Designing a minibinder against a bacterial HotDog ACOT-type domain-containing protein

Target sequence: MKIDASRFPALKAPPEVQQPPKPPSKSLITLSTLMMPEHANHLGNVHGGVIMKLVDEAAAIAAMRHAGSPAVTVAMDSMSFKQPVQVGDLLICNAMVTFTHRSSMEVEVHVTAEDPVTGETTHTNSAYLVFVALGADARPRAVPTLALETDADRERFEAGAERQRARLARRDKERRFSTPPREG

Starting binder sequence: MTDKEIDEILELAAQQTVANGFFGEPQHQFFYALDQYFDEPLSDEAYDDRLKRFVKFLQKELAKAQ

This is the structural model for those sequences.
């Protein structure tokens, strides 16, 4: 694949406008999807990649609501399930922006599976994704800060800051490992 | 920030782009690196410089995958 830097297209985005802080609750979105046979293997277990795609879609909406602009996924933490999601389950993704940095946002997605006949639900896990907001020139743009209105908002923000520090620490280790040590 | 530090950051972003294909577009890790490591608004010239370096490293990484 050949990549020409001049071919990065401008995205359709509103002009940059300074926005006031927004609480996490203003980005809240719920997407529900019925799991169909095309989502699963021959045993009826839904592929993890399908779940992750739906999680990413829900998270993108939350990120765009917070930013007031298009946003792109730049990181996604791994997620594990205690039990398989099966064909016939209703997969419910509740997404909300819980941490922000300059142009980036972390979105927490609470994923559950529900039997639509019985109403029985299984809490699976939270997924954490990072998005970067883009301006009209297709460059990163600053996002509104979060208005932390509750103790829960503050706790989620602090947890997001810790996850960001961990992601940076892992990147710093990878950088040092990939570069020969210098004598100094 | 030194040229070497800039290159290390952008080379790692290029490596992550190849490794993390499910994020889709190749420029996404470049945007993340801009957010995390480059504090000031970049001039058009500095932005173009960073982008050209990233693309160069990305082409190098794609060649390794063949």
């Amino acid at each position: 694949m050949k990549i020409d830097a001049s071919r990065f297209p401008a995205l359709k985005a509103p002009p940059e406008v300074q926005q006031p802080p927004k609480p996490p609750s203003k980005s809240l979105i719920t997407l529900s999807t019925l799991m169909m046979p095309e989502h699963a293997n021959h045993l009826g277990n839904v592929h993890g990649g399908v779940i992750m795609k739906l999680v990413d879609e829900a998270a993108a909406i939350a990120a765009m609501r917070h930013a007031g602009s298009p946003a792109v996924t730049v990181a996604m933490d791994s997620m594990s399930f205690k039990q398989p999601v099966q064909v016939g389950d209703l997969l419910i993704c509740n997404a909300m922006v819980t941490f922000t940095h300059r142009s980036s946002m972390e979105v927490e997605v609470h994923v559950t599976a529900e039997d639509p006949v019985t109403g029985e639900t299984t809490h699976t896990n939270s997924a954490y994704l990072v998005f970067v907001a883009l301006g009209a020139d297709a460059r990163p743009r600053a996002v509104p800060t979060l208005a932390l209105e509750t103790d829960a908002d503050r706790e989620r923000f602090e947890a997001g800051a810790e996850r960001q520090r961990a992601r940076l620490a892992r990147r710093d280790k990878e950088r040092r490992f990939s570069t020969p040590p210098r004598e100094g | 920030m030194t040229d070497k530090e800039i290159d290390e950051i952008l080379e790692l972003a290029a490596q992550q782009t190849v490794a993390n294909g499910f994020f889709g577009e190749p420029q996404h890790q470049f945007f993340y690196a801009l957010d995390q490591y480059f504090d000031e608004p970049l001039s058009d010239e500095a932005y173009d410089d960073r982008l050209k370096r990233f693309v160069k490293f990305l082409q190098k990484e794609l060649a390794k995958a063949q």

Every structure and outcome below is a model's prediction, plausible but untested by experiment.

Step 1. What does Gln16→Asn + Tyr32→His do to the starting binder, the first incumbent?

Result: Predicted affinity falls sharply, with no reliable pose, and the incumbent stays. In the binder's first helix, Gln16 hydrogen-bonds to target Arg171 and Glu174; in its second, Tyr32 rests on target Val74, Ala75 and Val130. Asparagine has less reach and histidine less hydrophobic surface, so either could be responsible.

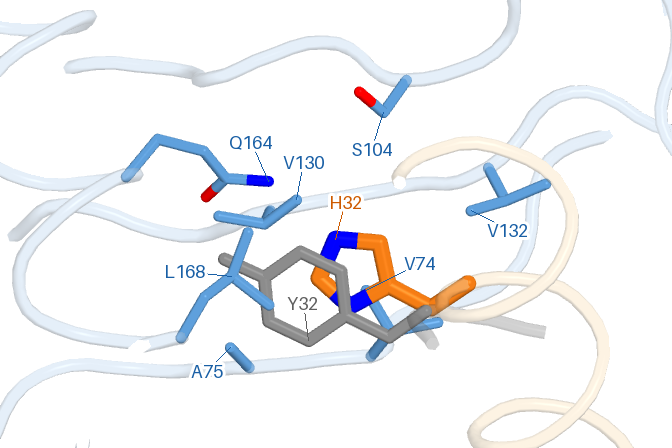
Binder Tyr32→His, old side chain gray and new orange, with target residues including Val74, Ala75 and Val130 in blue. These views use one predicted model apiece and draw its polar contacts as dashes; only those that persist from model to model count as bonds in the text.

Step 2. How does Ala13→Glu + Gln16→Asp + Gln36→Leu compare?

Result: It scores far below the incumbent and is dropped. Binder Ala13 only grazes target Arg171, and Gln36 lies against target Leu168. Shortening binder Gln16 may again cost its hydrogen bonds, but the variant's placement is uncertain and the replacements cannot be separated.

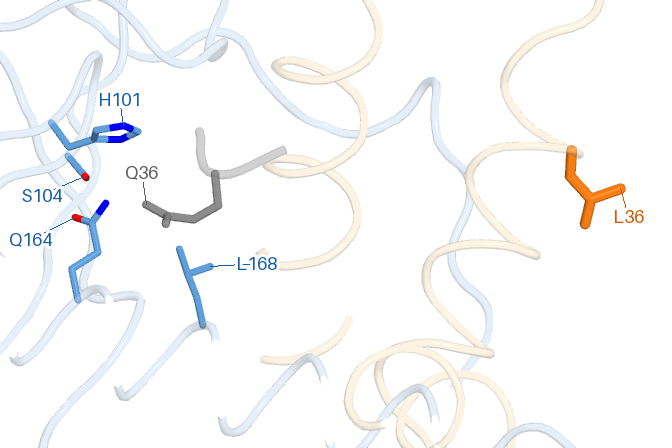
Binder Gln36→Leu, overlaid on the incumbent's pose near target Gln164 and Leu168.

Step 3. What follows from Glu8→Ser + Asp35→Ala?

Result: Computed binding goes down, and neither is kept. Binder Glu8 forms a salt bridge with target Arg175, while Asp35, in the second helix, hydrogen-bonds to target His101, Ser103 and Ser104. Removing both carboxylates probably removes these anchors, though no dependable pose is available to check.

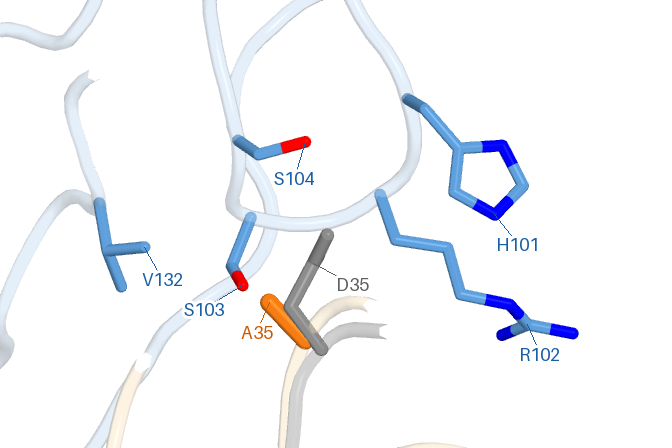
Binder Asp35→Ala beside target His101, Arg102, Ser103 and Ser104.

Step 4. How does Phe31→Leu + Leu34→Asn + Leu51→Phe fare?

Result: The set is predicted to weaken binding greatly and is discarded. Binder Phe31 covers target Val132, Leu134 and Pro140, and binder Leu34 shares that proline. Leu51, in the binder's third helix, meets target Phe8. Altered size and polarity could disturb this packing or the binder's own core; without a settled pose, the cause stays open.

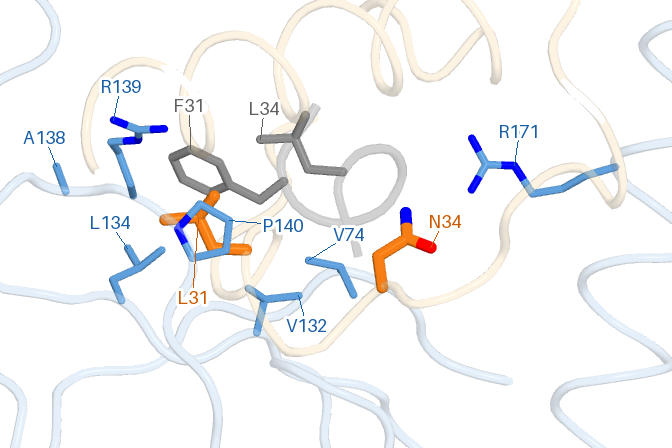
Binder Phe31→Leu + Leu34→Asn, overlaid on the incumbent's pose near target Val132, Leu134 and Pro140.

Step 5. What is the effect of His28→Tyr + Gln36→Leu?

Result: Predicted affinity rises, making this the incumbent. Both sit in the binder's second helix. Tyr28 stays against target Val72 but gives up histidine's hydrogen bond to the target Thr73 backbone. Binder Leu36 touches target Gln164 and Arg171 as well as Leu168, suggesting that a hydrophobic side chain suits this patch, although the pair shares the credit.

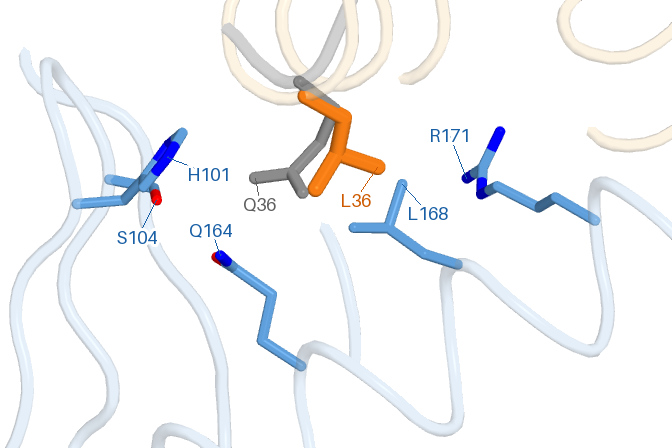
Binder Gln36→Leu with target Gln164, Leu168 and Arg171.

Step 6. What happens with Phe31→Asn alone?

Result: Computed binding goes up, and the replacement is carried forward. Where the binder's phenylalanine lies on target Leu134 and Pro140, asparagine keeps the proline contact and hydrogen-bonds to the backbone of target Ala138. The binder shifts, and its Gln27 bonds to the backbone of target Asp137 and Ala138. This loop seems to reward small polar groups able to pair with its main chain.

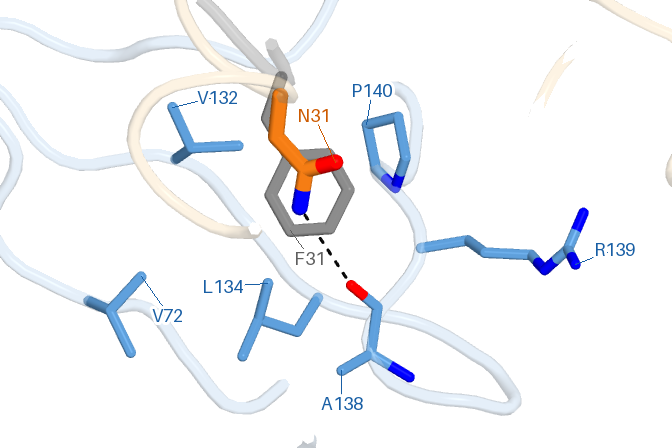
Binder Phe31→Asn with target Leu134, Ala138 and Pro140.

Step 7. Where does Phe23→Tyr + Tyr28→Gly + Lys60→Glu lead?

Result: It scores far above the incumbent and takes its place. In the binder's loop, Phe23 has no lasting contact by now, whereas Tyr23 hydrogen-bonds to target Asp56 and lies on Thr73 and Met76. Binder Gly28 gives up tyrosine's packing against target Ile3, Val72 and Leu134, and neither residue at binder position 60 engages the target. The pose moves, bringing binder Glu8 to target Ile3, Arg7 and Phe8. The added hydroxyl and the room left by glycine may together permit this seating, but neither is isolated.

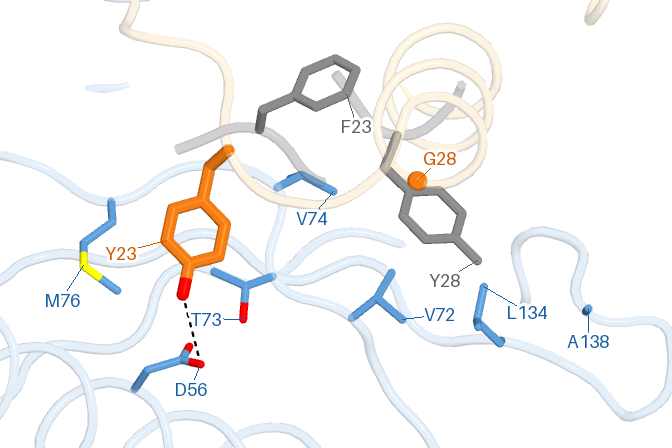
Binder Phe23→Tyr + Tyr28→Gly with target Asp56, Val72, Thr73 and Met76.

Step 8. What does Gln29→Ile + Asp35→Phe do?

Result: Predicted affinity falls steeply, no clear pose emerges, and the incumbent stands. Binder Gln29 hydrogen-bonds to the backbone of target Val74, and binder Asp35 bonds along target His101 to Ser104. Neither new side chain can make such bonds, and phenylalanine may also crowd the loop.

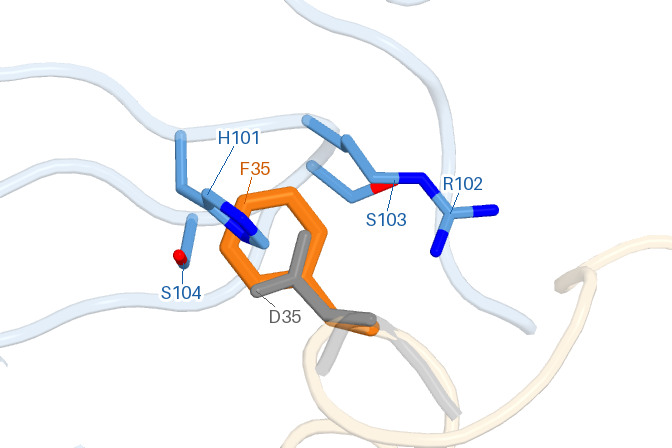
Binder Asp35→Phe, overlaid on the incumbent's pose beside target His101 to Ser104.

Step 9. How does the binder respond to Glu11→Arg?

Result: Computed binding goes down markedly, so Glu11 stays. This first-helix glutamate lies against target Ile3, while arginine finds no stable partner. The binder shifts, and its Glu8 leaves target Ile3, Arg7 and Phe8 for Arg175. A positive charge may be unwelcome near the target's N-terminal segment, which carries Lys2 and Arg7.

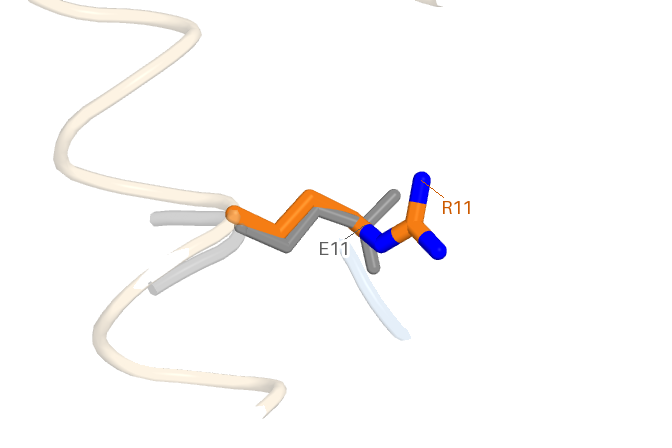
Binder Glu11→Arg, with the old binder overlaid on the new pose and no target residue near enough to draw.

Step 10. What about Glu8→Arg + Glu11→Asp + Tyr37→Phe?

Result: The combination scores far below the incumbent and is set aside. Binder positions 8 and 11 both disengage, losing their contact with target Ile3 and the former's salt bridge to target Arg7. In the altered pose, binder residue 37 trades target Pro9 and Ala10 for Leu168. Charge reversal on the first helix is again a suspect, though the other replacements may contribute.

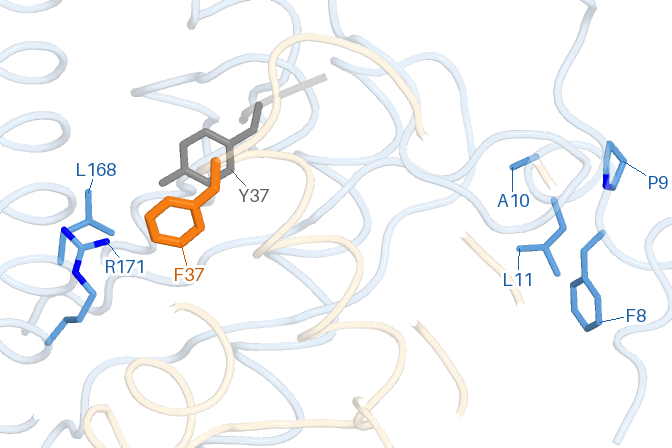
Binder Tyr37→Phe with target Pro9, Ala10 and Leu168.

Step 11. What comes of the reversion Leu36→Gln?

Result: It is predicted to weaken binding, and leucine is retained. Glutamine still touches target Leu168 and adds hydrogen bonds to target His101 and Gln164, but the backbone-to-backbone bond with target Leu11 disappears. The new polar contacts may not repay the cost of taking an amide out of water.

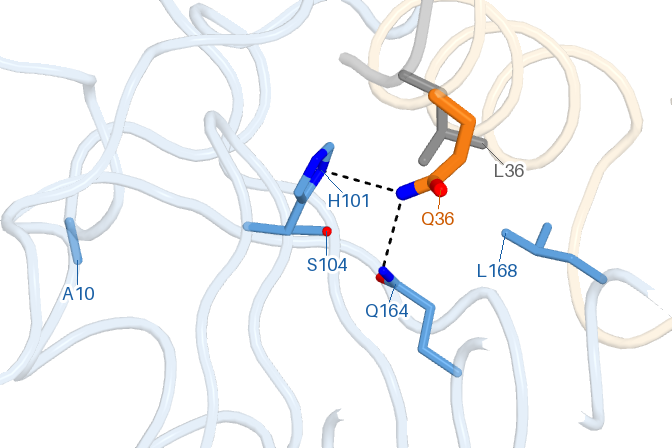
Binder Leu36→Gln with target His101, Gln164 and Leu168.

Step 12. How does Leu36→Arg compare with the incumbent?

Result: Predicted affinity falls, so Leu36 remains. Arginine preserves the contacts with target Leu11 and Leu168, but binder Tyr23 loses its bond to target Asp56. As with glutamine, binder Asp35 stops packing against target His101. Both results suggest that this site prefers a nonpolar side chain.

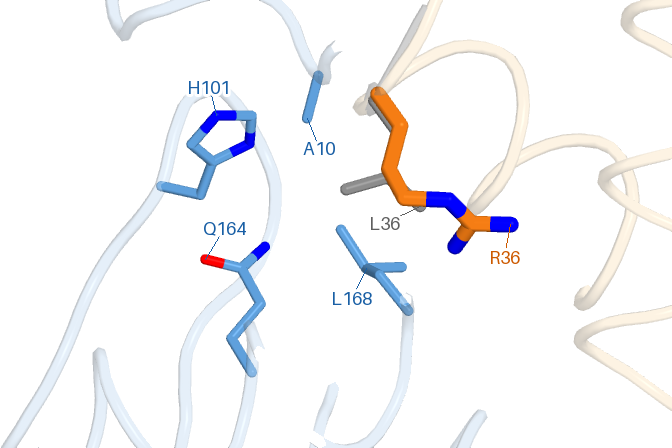
Binder Leu36→Arg with target Ala10, His101, Gln164 and Leu168.

Step 13. What is the effect of Leu12→Phe?

Result: Computed binding goes down, and the replacement is dropped. Both side chains reach from the binder's first helix to target Ile3, Ala5 and Phe8. With phenylalanine, however, binder Glu8 loses target Ile3, and binder Gln15 loses target Met1 and Lys2. The bulkier ring may nudge the target's N-terminus away.

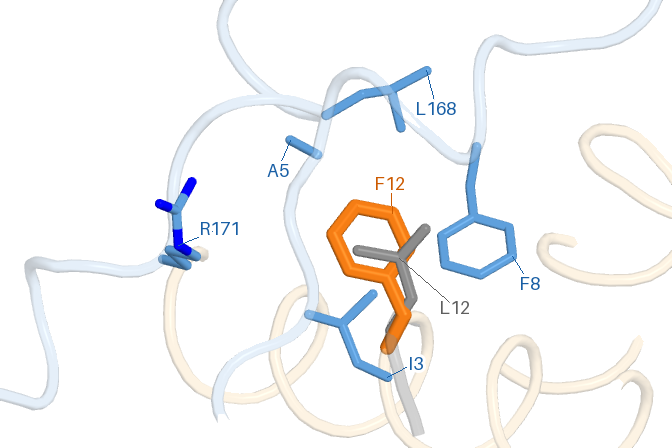
Binder Leu12→Phe with target Ile3, Ala5 and Phe8.

Step 14. What happens with Tyr23→Lys?

Result: It scores far below the incumbent, which keeps its tyrosine. Lysine might seem a natural partner for target Asp56, yet it forms no salt bridge and only brushes target Thr73 and Met76. The pose changes, detaching binder Glu8 from the target's N-terminal segment. The site appears to need a ring for packing together with a hydrogen-bond donor.

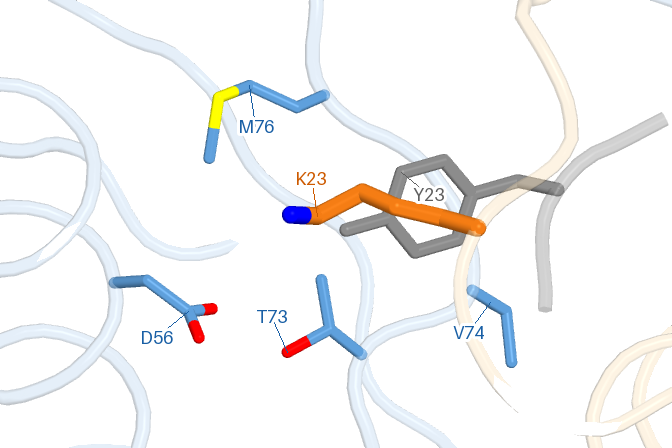
Binder Tyr23→Lys with target Asp56, Thr73 and Met76.

Step 15. How does Tyr32→Arg + Asp35→Lys fare?

Result: The pair is predicted to weaken binding severely and is rejected, with no trustworthy pose. Binder Tyr32 covers target Val74, Ser104, Val130 and Val132, a largely hydrophobic surface likely to suit arginine poorly. Lysine at binder position 35 cannot accept hydrogen bonds as aspartate does, and may repel target Arg102. Either could explain the loss.

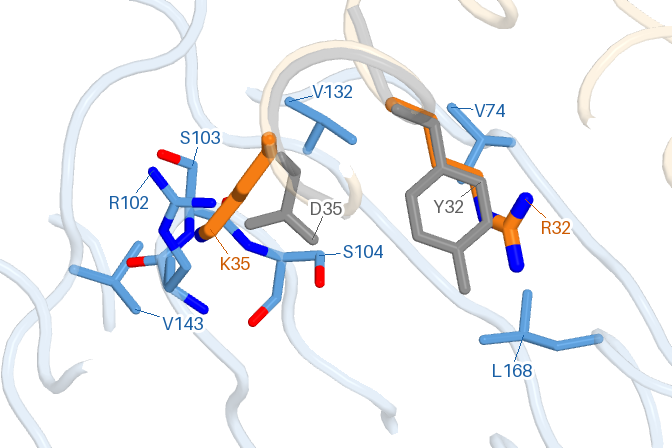
Binder Tyr32→Arg + Asp35→Lys, overlaid on the incumbent's pose near target Val74, Arg102, Ser104 and Val132.

Step 16. What follows from Gln15→Glu + Gln16→Ile + Gly28→Met?

Result: Predicted affinity falls a long way, and the incumbent holds. Binder Gln15 hydrogen-bonds to target Arg171 and the backbone of Met1 and Ile3, while binder Gln16 bonds to the backbone of target Leu168. Both side-chain donors are removed, and methionine may fill space that this seating needs empty. The variant cannot be placed reliably, so these remain guesses.

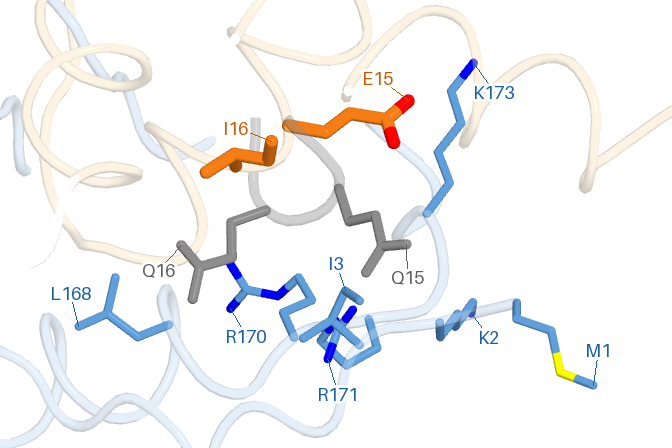
Binder Gln15→Glu + Gln16→Ile, overlaid on the incumbent's pose near target Met1, Ile3, Leu168 and Arg171.

Step 17. What does Asn20→Leu + Asn31→Glu + Asp39→Glu do?

Result: Computed binding goes down sharply, and none is kept. Binder residue 20 loses its hydrogen bonds to target Arg170 and the Arg167 backbone. Binder residue 31 still meets target Pro140 but no longer bonds to Ala138, and binder residue 39 leaves target Leu11. The pose shifts too, plausibly because several anchors go at once.

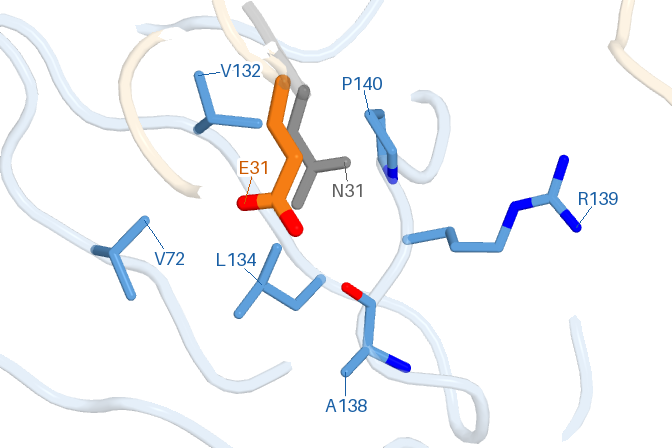
Binder Asn31→Glu with target Ala138, Arg139 and Pro140.

The best design is that of step 7, which scores far above the start and has a confidently predicted interface. It carries Phe23→Tyr + His28→Gly + Phe31→Asn + Gln36→Leu + Lys60→Glu.

Final binder sequence: MTDKEIDEILELAAQQTVANGFYGEPQGQFNYALDLYFDEPLSDEAYDDRLKRFVKFLQEELAKAQ

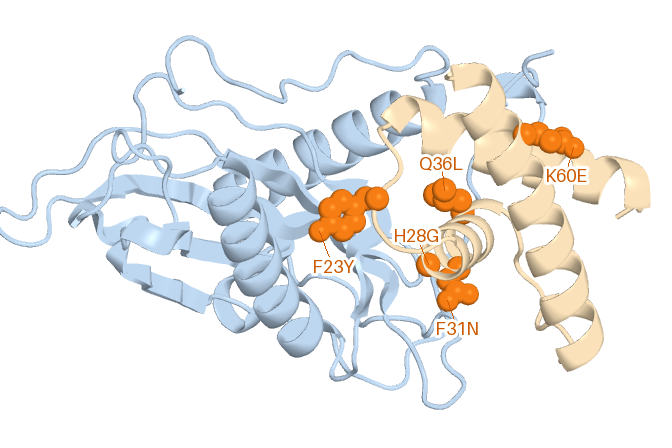
The final complex, target pale blue and binder pale orange, with side chains that differ from the start as orange spheres.

For this target, the predictions favor a binder with tyrosine at 23 for target Asp56, Thr73 and Met76, a small amide at 31 for the target Ala138 backbone, and leucine at 36 against target Leu168. They also favor Glu11 and a moderately sized Leu12 on the binder's first helix, facing the target's N-terminal segment. Single replacements support each of these choices.

Combined replacements suggest, less firmly, keeping binder Asp35 for target His101 to Ser104, binder Tyr32 over the target's valines, and binder Glu8 opposite target Arg7. The same goes for the binder's amides at 15, 16, 20 and 29 and its glycine at 28. The predictions disfavor positive charge at binder positions 11 and 23, and probably at 8, 32 and 35, as well as an aromatic ring at 12 and polar side chains at 36.